# Antibody substitutions against Pseudomonas acyl-CoA-binding protein

An asparagine on a helix of Pseudomonas acyl-CoA-binding protein distinguishes this site: the starting antibody Fv surrounds it with backbone hydrogen bonds from the light chain. Nearby lie aromatic and aliphatic side chains, an exposed lysine and an acidic loop. All structures and binding effects here come from evaluating computer-generated interfaces, not from measurement.

Target: MNELDQRFKRATEIANRDIGFKPEAAVLLRSYALYKQATIGDIEGERPEPDEVVDIAKYAAWEQLEGMSSDEAKQQYVNLVEKTLAE

Starting design: VH: EVQLVESGGGLVQPGGSLRLSCAASGFKKKYYTIHWVRQAPGKGLEWVASIWRKTSTTSYADSVKGRFTISADTSKNTAYLQMNSLRAEDTAVYYCARPEEQKLDGLFLAYWGQGTLVTVSS VL: DIQMTQSPSSLSASVGDRVTITCRASQSIFNDLAWYQQKPGKAPKLLIYSASRLQSGVPSRFSGSRSGTDFTLTISSLQPEDFATYYCQQNLFPPSTFGQGTKVEIK

The predicted pose of the binder on its target:
């Protein structure tokens, strides 16, 4: 496992476990999108119905990352989590 | 039509090893994630490990990290869980499970196998 | 850690009763919450995904709702086949976490 993969796994653990990691909603949404891009890749599936506000936000955030490589998404995820924890 | 079938469970002594298999059939798209979830007798569900096949990303529960390895063989449509250094607390029914292909997240476990029992006992 | 606190741990109800089970997440998980039904000796069955979406083939008496970090599974009119243990699950980030379960028994 390379260093980026190790950092990504640690950042995921921090995001789930560290009581000091309490991001604002916008940061959590971007973390969600970067995580999905890193693990799944480009967004697939049905666009949400207009009244599903949370799903619309998730879809839009993930869709903005289309074409981003898994490694780039992992790197940006790590950077975001570490920055958020330092604040 | 859509099926997940686990195999490879059995009785093993502490410190031993087992390899579980999860054979998938009837799915139309490539699998993005495959999960192992276990349930100790009389207890609740515990997530164990996940693999996302497109990027080969893996994640493990702390209770199994360093001892268990999840993998997948795309050509055989099969996922595996290699379990080493087994302990009594690993005794459980092990399920493989998989999300719907067309949902936004694709991570809610719509499909489950019937489970395979692993007993770790002296 | 994202903890899922599920309550009650068990309940007794009669056929026709309205049953409510709750899960509270220790932090925001958006709508990344699922509900599962499990009968003895069987694999879990997905009932509700994305907090409130009914899985295909699940009777409409099952519904889910979210208010912040509080999630509720409701069975509007309990049927004999609804005896089971129910679990919530968050899957926003690994490790994925299940609630400890709620056993629903006939009174």
């Amino acid at each position: 496992m390379n260093e980026l993969d190790q950092r990504f796994k640690r950042a995921t653990e921090i995001a789930n476990r560290d009581i000091g990691f309490k991001p604002e909603a916008a940061v959590l949404l971007r973390s969600y999108a970067l995580y999905k891009q890193a693990t799944i890749g480009d967004i697939e599936g049905e666009r949400p119905e207009p009244d599903e506000v949370v799903d619309i936000a998730k879809y839009a955030a993930w869709e903005q990352l289309e074409g981003m490589s898994s490694d780039e998404a992992k790197q940006q995820y790590v950077n975001l989590v570490e920055k958020t924890l330092a604040e | 039509e859509v099926q997940l079938v686990e195999s490879g469970g059995g009785l093993v002594q502490p410190g031993g090893s087992l390899r579980l298999s999860c054979a998938a059939s009837g799915f139309k798209k490539k699998y993005y994630t495959i999960h192992w979830v276990r349930q100790a007798p009389g207890k609740g569900l515990e997530w164990v490990a996940s693999i996302w096949r497109k990027t080969s990303t893996t994640s493990y529960a702390d209770s199994v990290k360093g001892r268990f390895t999840i993998s997948a063989d795309t050509s055989k449509n099969t996922a595996y869980l290699q379990m080493n250094s087994l302990r009594a607390e690993d005794t459980a029914v092990y399920y493989c499970a998989r999300p719907e292909e067309q949902k936004l997240d694709g991570l809610f476990l719509a499909y489950w196998g019937q489970g395979t029992l692993v007993t770790v006992s002296s | 850690d994202i903890q899922m606190t599920q309550s009650p741990s068990s309940l007794s109800a009669s056929v026709g009763d309205r049953v409510t089970i709750t899960c509270r997440a220790s932090q925001s998980i958006f709508n990344d919450l699922a509900w599962y039904q499990q009968k003895p000796g069987k694999a879990p069955k997905l009932l509700i995904y994305s907090a409130s979406r009914l899985q295909s083939g699940v009777p409409s008496r099952f519904s889910g709702s979210r208010s912040g970090t509080d999630f509720t599974l409701t069975i509007s009119s309990l049927q004999p086949e609804d005896f089971a243990t129910y679990y919530c699950q968050q899957n926003l980030f690994p490790p994925s976490t299940f609630g400890q379960g709620t056993k629903v028994e006939i009174k």

H: and L: mark the antibody's heavy and light chains, each numbered sequentially, and residues without a prefix belong to the target. Each step is compared with the parent sequence, the best design up to that point.

## The heavy-chain loops

What happens in step 1, which combines H:W52Q and H:T57Y in CDR-H2 with H:D105P in CDR-H3?

Prediction: The modelled interface improves, and all three substitutions enter the parent sequence. H:Q52 keeps the tryptophan's contact with I40 but leaves T39, while H:Y57 stays on T39 and also reaches F8. H:P105 gives up the aspartate's salt bridge to K58 and rests against Y32, D55 and K58. Broader nonpolar contact may outweigh the lost charge pair, though no single change can be credited.

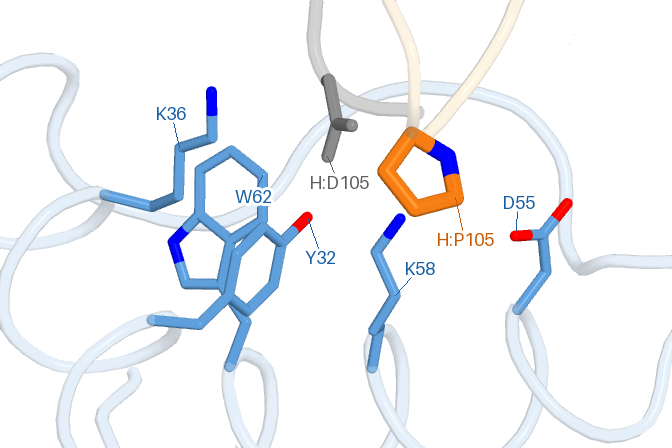
H:D105P beside Y32, D55 and K58, with the old side chain gray, the new one orange and target residues blue. Only one of the repeated predictions is pictured each time, with dashes for its possible hydrogen bonds; the text follows the consensus of the predictions, so the two can differ.

How do H:P105L and H:G106A fare in step 2, together with L:R53Y in CDR-L2?

Prediction: The calculation disfavors them. H:L105 exchanges Y32 for P48, Y59 and W62, and H:A106 loses the glycine's marginal touch on K58. L:Y53 hydrogen-bonds to D55 but cannot keep the arginine's salt bridges to D51 and E52. The cost could lie in that lost charge or in replacing the proline and glycine that help shape CDR-H3.

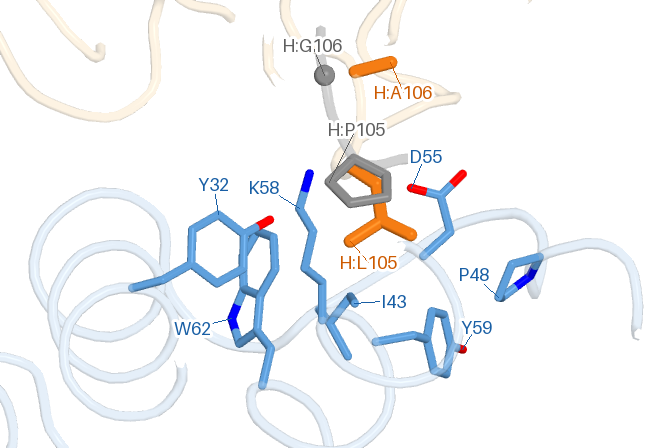
H:P105L and H:G106A with P48, D55, K58, Y59 and W62.

What does H:T55W do to CDR-H2 in step 3?

Prediction: It brings a large predicted loss. The threonine lies against T39 and I40 and hydrogen-bonds to the T39 backbone. Tryptophan extends to G41 and S70 but lacks that bond, and the H:K54–E44 and L:R53–D51 salt bridges disappear. A small polar side chain seems to fit this helix end better than a bulky ring.

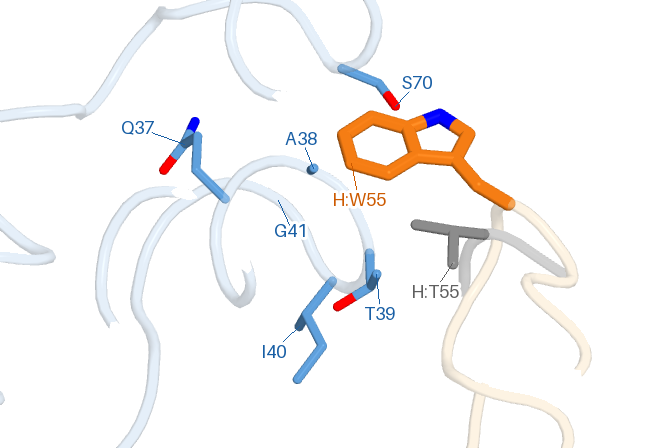
H:T55W near T39, I40, G41 and S70.

And H:Y57E, in step 4?

Prediction: This design is predicted to bind worse. Glutamate stays on T39 and forms a salt bridge with K74, but abandons F8. An exposed ion pair, competing with water, is probably poor compensation for an aromatic contact.

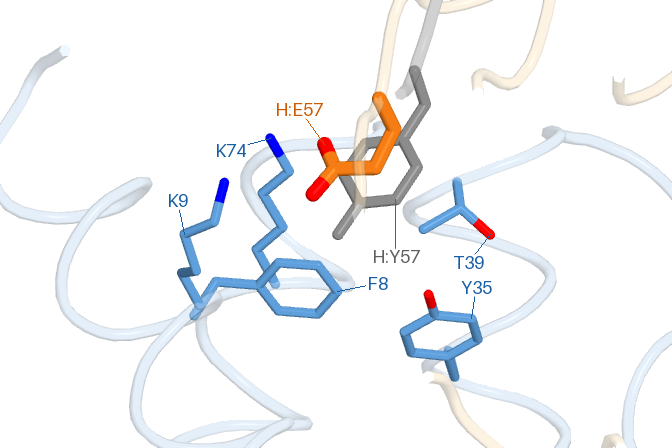
H:Y57E with F8, T39 and K74.

## The surface around K58

Step 5 makes L:F30L in CDR-L1; what follows?

Prediction: The substitution is computed to be favorable and is carried forward. Leucine keeps the phenylalanine's contacts with L28 and L29 and trades V54 for K58. Elsewhere, H:L104 meets D55, L:L92 meets L28 and the L:P95 backbone bonds to N16. The smaller hydrophobic side chain may let neighboring loops settle closer, although those last two contacts also appear in step 4.

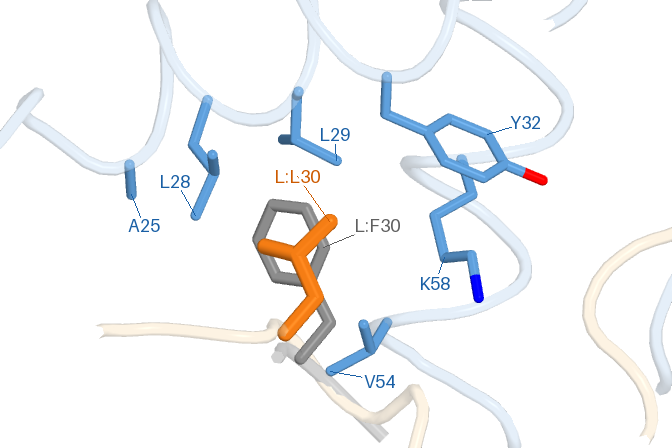
L:F30L among L28, L29, V54 and K58.

What comes of step 6, pairing H:L107N in CDR-H3 with L:D32E in CDR-L1?

Prediction: The result is a predicted gain, and both substitutions join the parent sequence. H:L107 has no stable target contact by this stage, and asparagine only grazes K36. L:E32 preserves the aspartate's salt bridge to K58. The contacts do not explain the gain, since the H:Q102–E46 backbone bond and the L:R53–D51 salt bridge are both lost. Glutamate's longer reach or the removal of an idle hydrophobic group might help.

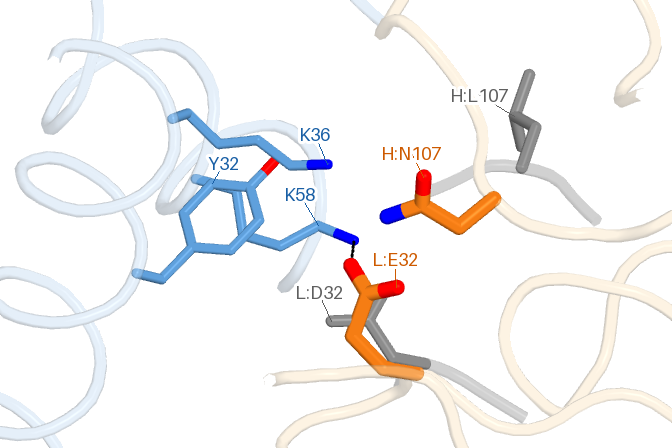
L:D32E and H:L107N with Y32, K36 and K58.

## The F8 patch and the light-chain loops

How does the interface respond to H:Y57R plus H:N107D in step 7?

Prediction: The modelled interface deteriorates sharply. H:R57 retains F8 and pairs with D5, but leaves T39 and brings its positive charge close to K74. H:D107 makes no lasting contact where asparagine brushed K36. H:Q52 and H:T55 also come off I40, and H:K54 loses E44. This suggests that CDR-H2 is unsettled as a whole, though either substitution could contribute.

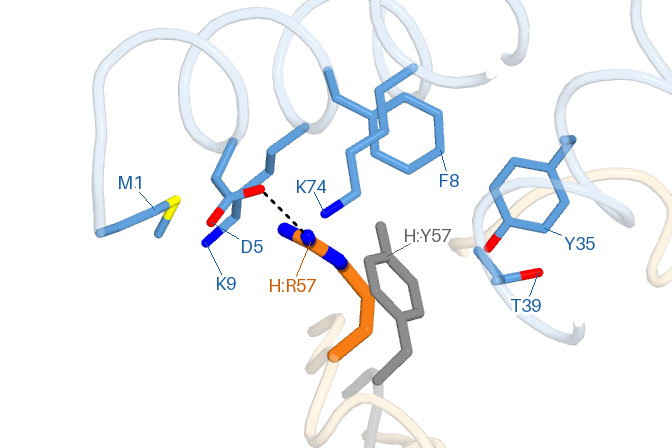
H:Y57R with D5, F8, T39 and K74.

In step 8, what is the effect of L:R53N with L:L92F in CDR-L3?

Prediction: The pair is computed to be unfavorable. The parent's arginine forms salt bridges with E52 and D55, which the short, neutral asparagine scarcely reaches. L:F92 contacts L28 and Y32 just as leucine does. Lost charge pairing is the more visible explanation, but the ring may also fit less well.

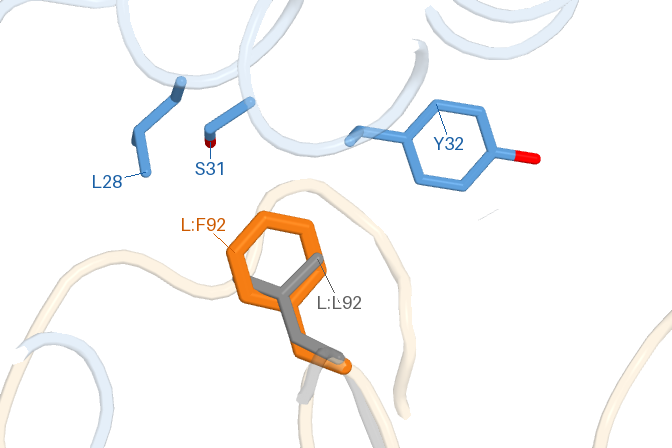
L:L92F beside L28, S31 and Y32.

What about the nearby L:P94Y, in step 9?

Prediction: A predicted loss results. Tyrosine keeps both the backbone hydrogen bond to N16 and the contact with Y35, and L:R53 regains D51, but L:P95 no longer lies against N16. These small shifts explain little. Proline's rigid backbone may hold CDR-L3 in a shape that suits the asparagine.

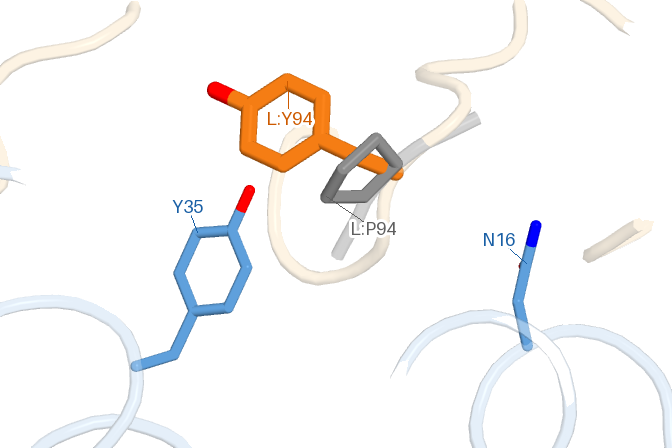
L:P94Y with N16 and Y35.

## CDR-H3 and its neighbors

Where does H:L104M leave the design in step 10?

Prediction: The modelled interface is essentially unchanged in quality, so the parent sequence keeps leucine. Methionine holds on to K58 and Y59 and swaps D55 for Y32. These two hydrophobic side chains of similar size appear interchangeable here.

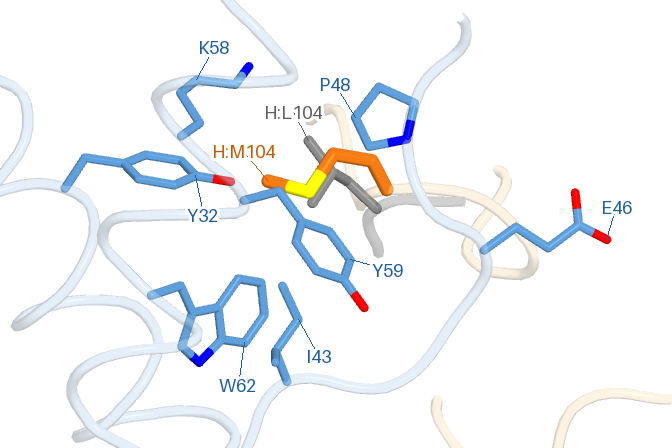
H:L104M near Y32, K58 and Y59.

What does step 11 yield with H:P105A and L:R53L?

Prediction: It is disfavored by the calculation. The proline sits against W62 in the current parent, whereas alanine only skims K36. L:L53 still touches E52 but forfeits the salt bridges to E52 and D55, and a new L:S50–D55 hydrogen bond apparently does not make up the difference. Lost packing and lost charge are both plausible causes.

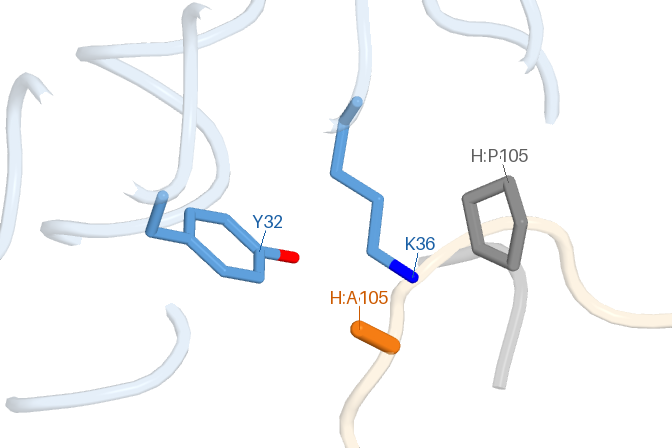
H:P105A with Y32 and K36, the old binder superimposed on the new pose.

How do H:K103M and L:L92Y perform in step 12?

Prediction: The design is predicted to bind much worse. H:K103 lies along E46 and pairs with E49, while methionine finds no consistent partner in this acidic loop. L:Y92 keeps Y32 but loses L28. H:K54 also releases I40 and E44, although H:K29 picks up the latter. Weaker attachment to the acidic loop is a likely factor, inseparable here from the light-chain change.

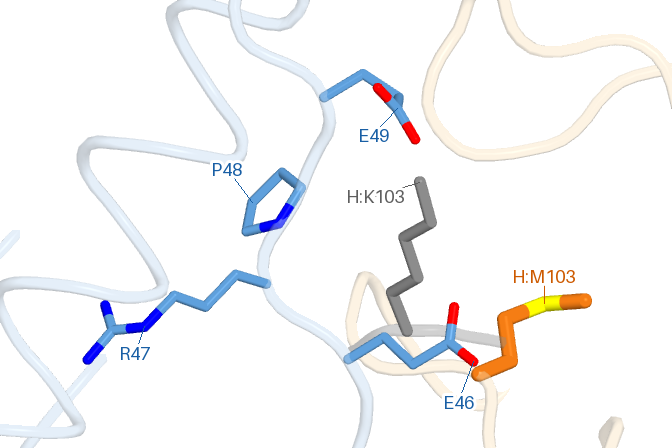
H:K103M beside E46, R47, P48 and E49.

Step 13 combines H:L104F and L:E32N; with what result?

Prediction: The modelled interface deteriorates. Phenylalanine adds Y32, I43, P48 and W62 to the leucine's contacts, but H:P105 leaves W62, and L:L30 leaves Y32 and K58. L:N32 offers K58 a hydrogen bond in place of a salt bridge. The ring may be displacing its neighbors, or the lysine may need a charged partner.

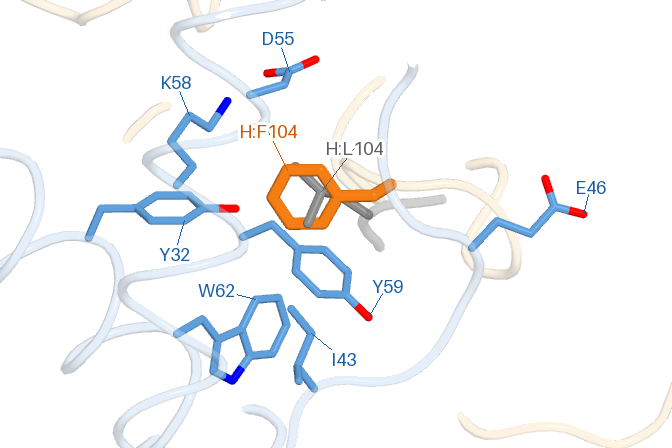
H:L104F among Y32, I43, D55, K58, Y59 and W62.

## The edge at T39 and the acidic loop

What does the calculation make of H:T55Y in step 14?

Prediction: It is computed to be unfavorable. Tyrosine spreads over A38 and S70 as well as T39 and I40, yet loses the threonine's bond to the T39 backbone. H:K54 again loses E44, along with its bond to the I40 backbone. As with tryptophan, extra surface appears to come at the expense of well-placed polar contacts.

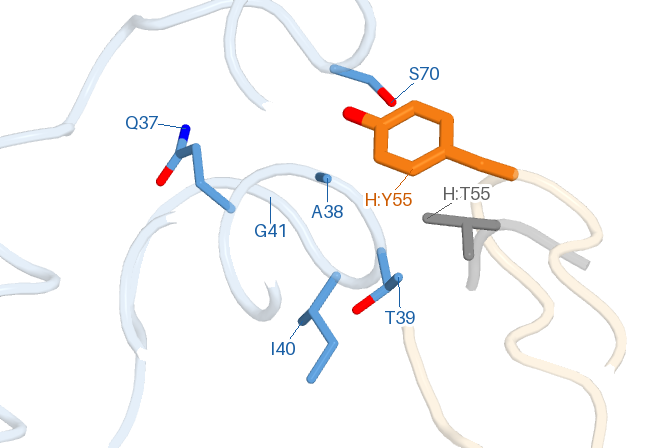
H:T55Y near A38, T39, I40 and S70.

What happens when step 15 introduces H:K54F, H:K103S and H:P105I?

Prediction: The predicted loss is large. H:F54 hardly reaches I40 and lacks both the lysine's bond to that backbone and its salt bridge to E44. H:S103 lets go of E46 and E49. H:I105 contacts D55 instead of W62, while H:L104 loses D55. Removing two positive charges facing the acidic loop probably matters, though the proline's replacement may share responsibility.

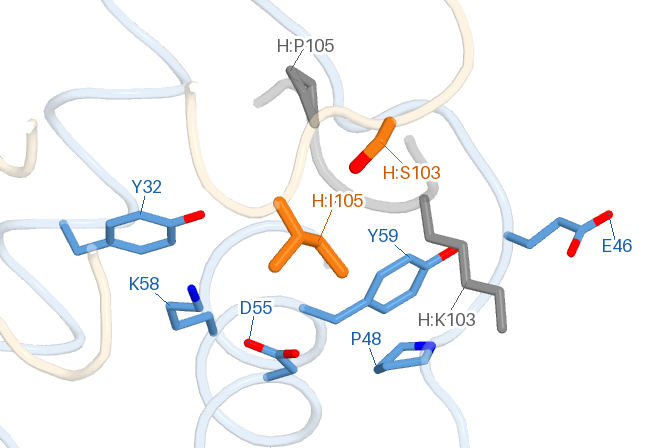
H:P105I and H:K103S with E46, P48, D55 and K58, the old binder superimposed on the new pose.

## What this target wants

The best design is the one from step 6, carrying H:W52Q, H:T57Y, H:D105P, H:L107N, L:F30L and L:D32E. It is predicted to bind far better than the start, and its interface is modelled with confidence.

Final design: VH: EVQLVESGGGLVQPGGSLRLSCAASGFKKKYYTIHWVRQAPGKGLEWVASIQRKTSYTSYADSVKGRFTISADTSKNTAYLQMNSLRAEDTAVYYCARPEEQKLPGNFLAYWGQGTLVTVSS VL: DIQMTQSPSSLSASVGDRVTITCRASQSILNELAWYQQKPGKAPKLLIYSASRLQSGVPSRFSGSRSGTDFTLTISSLQPEDFATYYCQQNLFPPSTFGQGTKVEIK

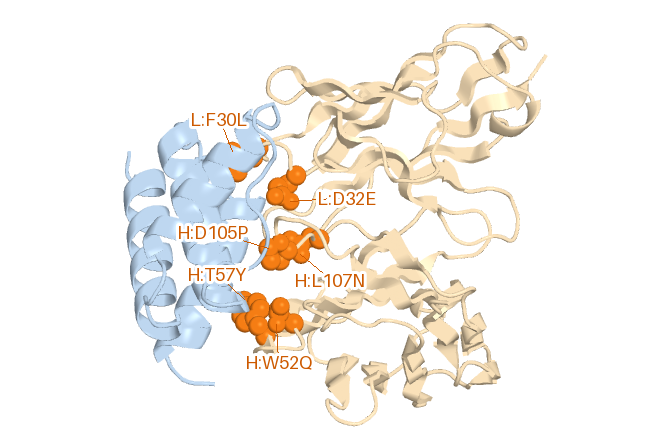
The whole final complex, with the target pale blue, the binder pale orange and side chains that differ from the start as orange spheres.

The predictions favor moderately sized hydrophobic side chains at the center: leucine at L:30 against L28 and L29, and leucine or methionine at H:104 against K58 and Y59. Around N16, they favor proline at L:94 within a set of backbone hydrogen bonds. The neighboring L:F93 spans A15, Y32, Y35 and Y77, but is never varied. In CDR-H2, they favor H:T55 bonded to the T39 backbone and H:Y57 covering F8 and T39.

Complementary charges surround this center, with H:K54 facing E44, H:K103 facing E49, L:R53 facing E52 and D55, and L:E32 facing K58. The predictions favor keeping them, along with H:P105 and L:L92, although each is changed only alongside other substitutions.

The calculations argue against large rings at H:55 or L:94, against replacing H:Y57 with a charged residue, and against neutralizing the charged rim. Touching more of the target does not by itself bring a predicted gain, particularly when existing hydrogen bonds or salt bridges are lost.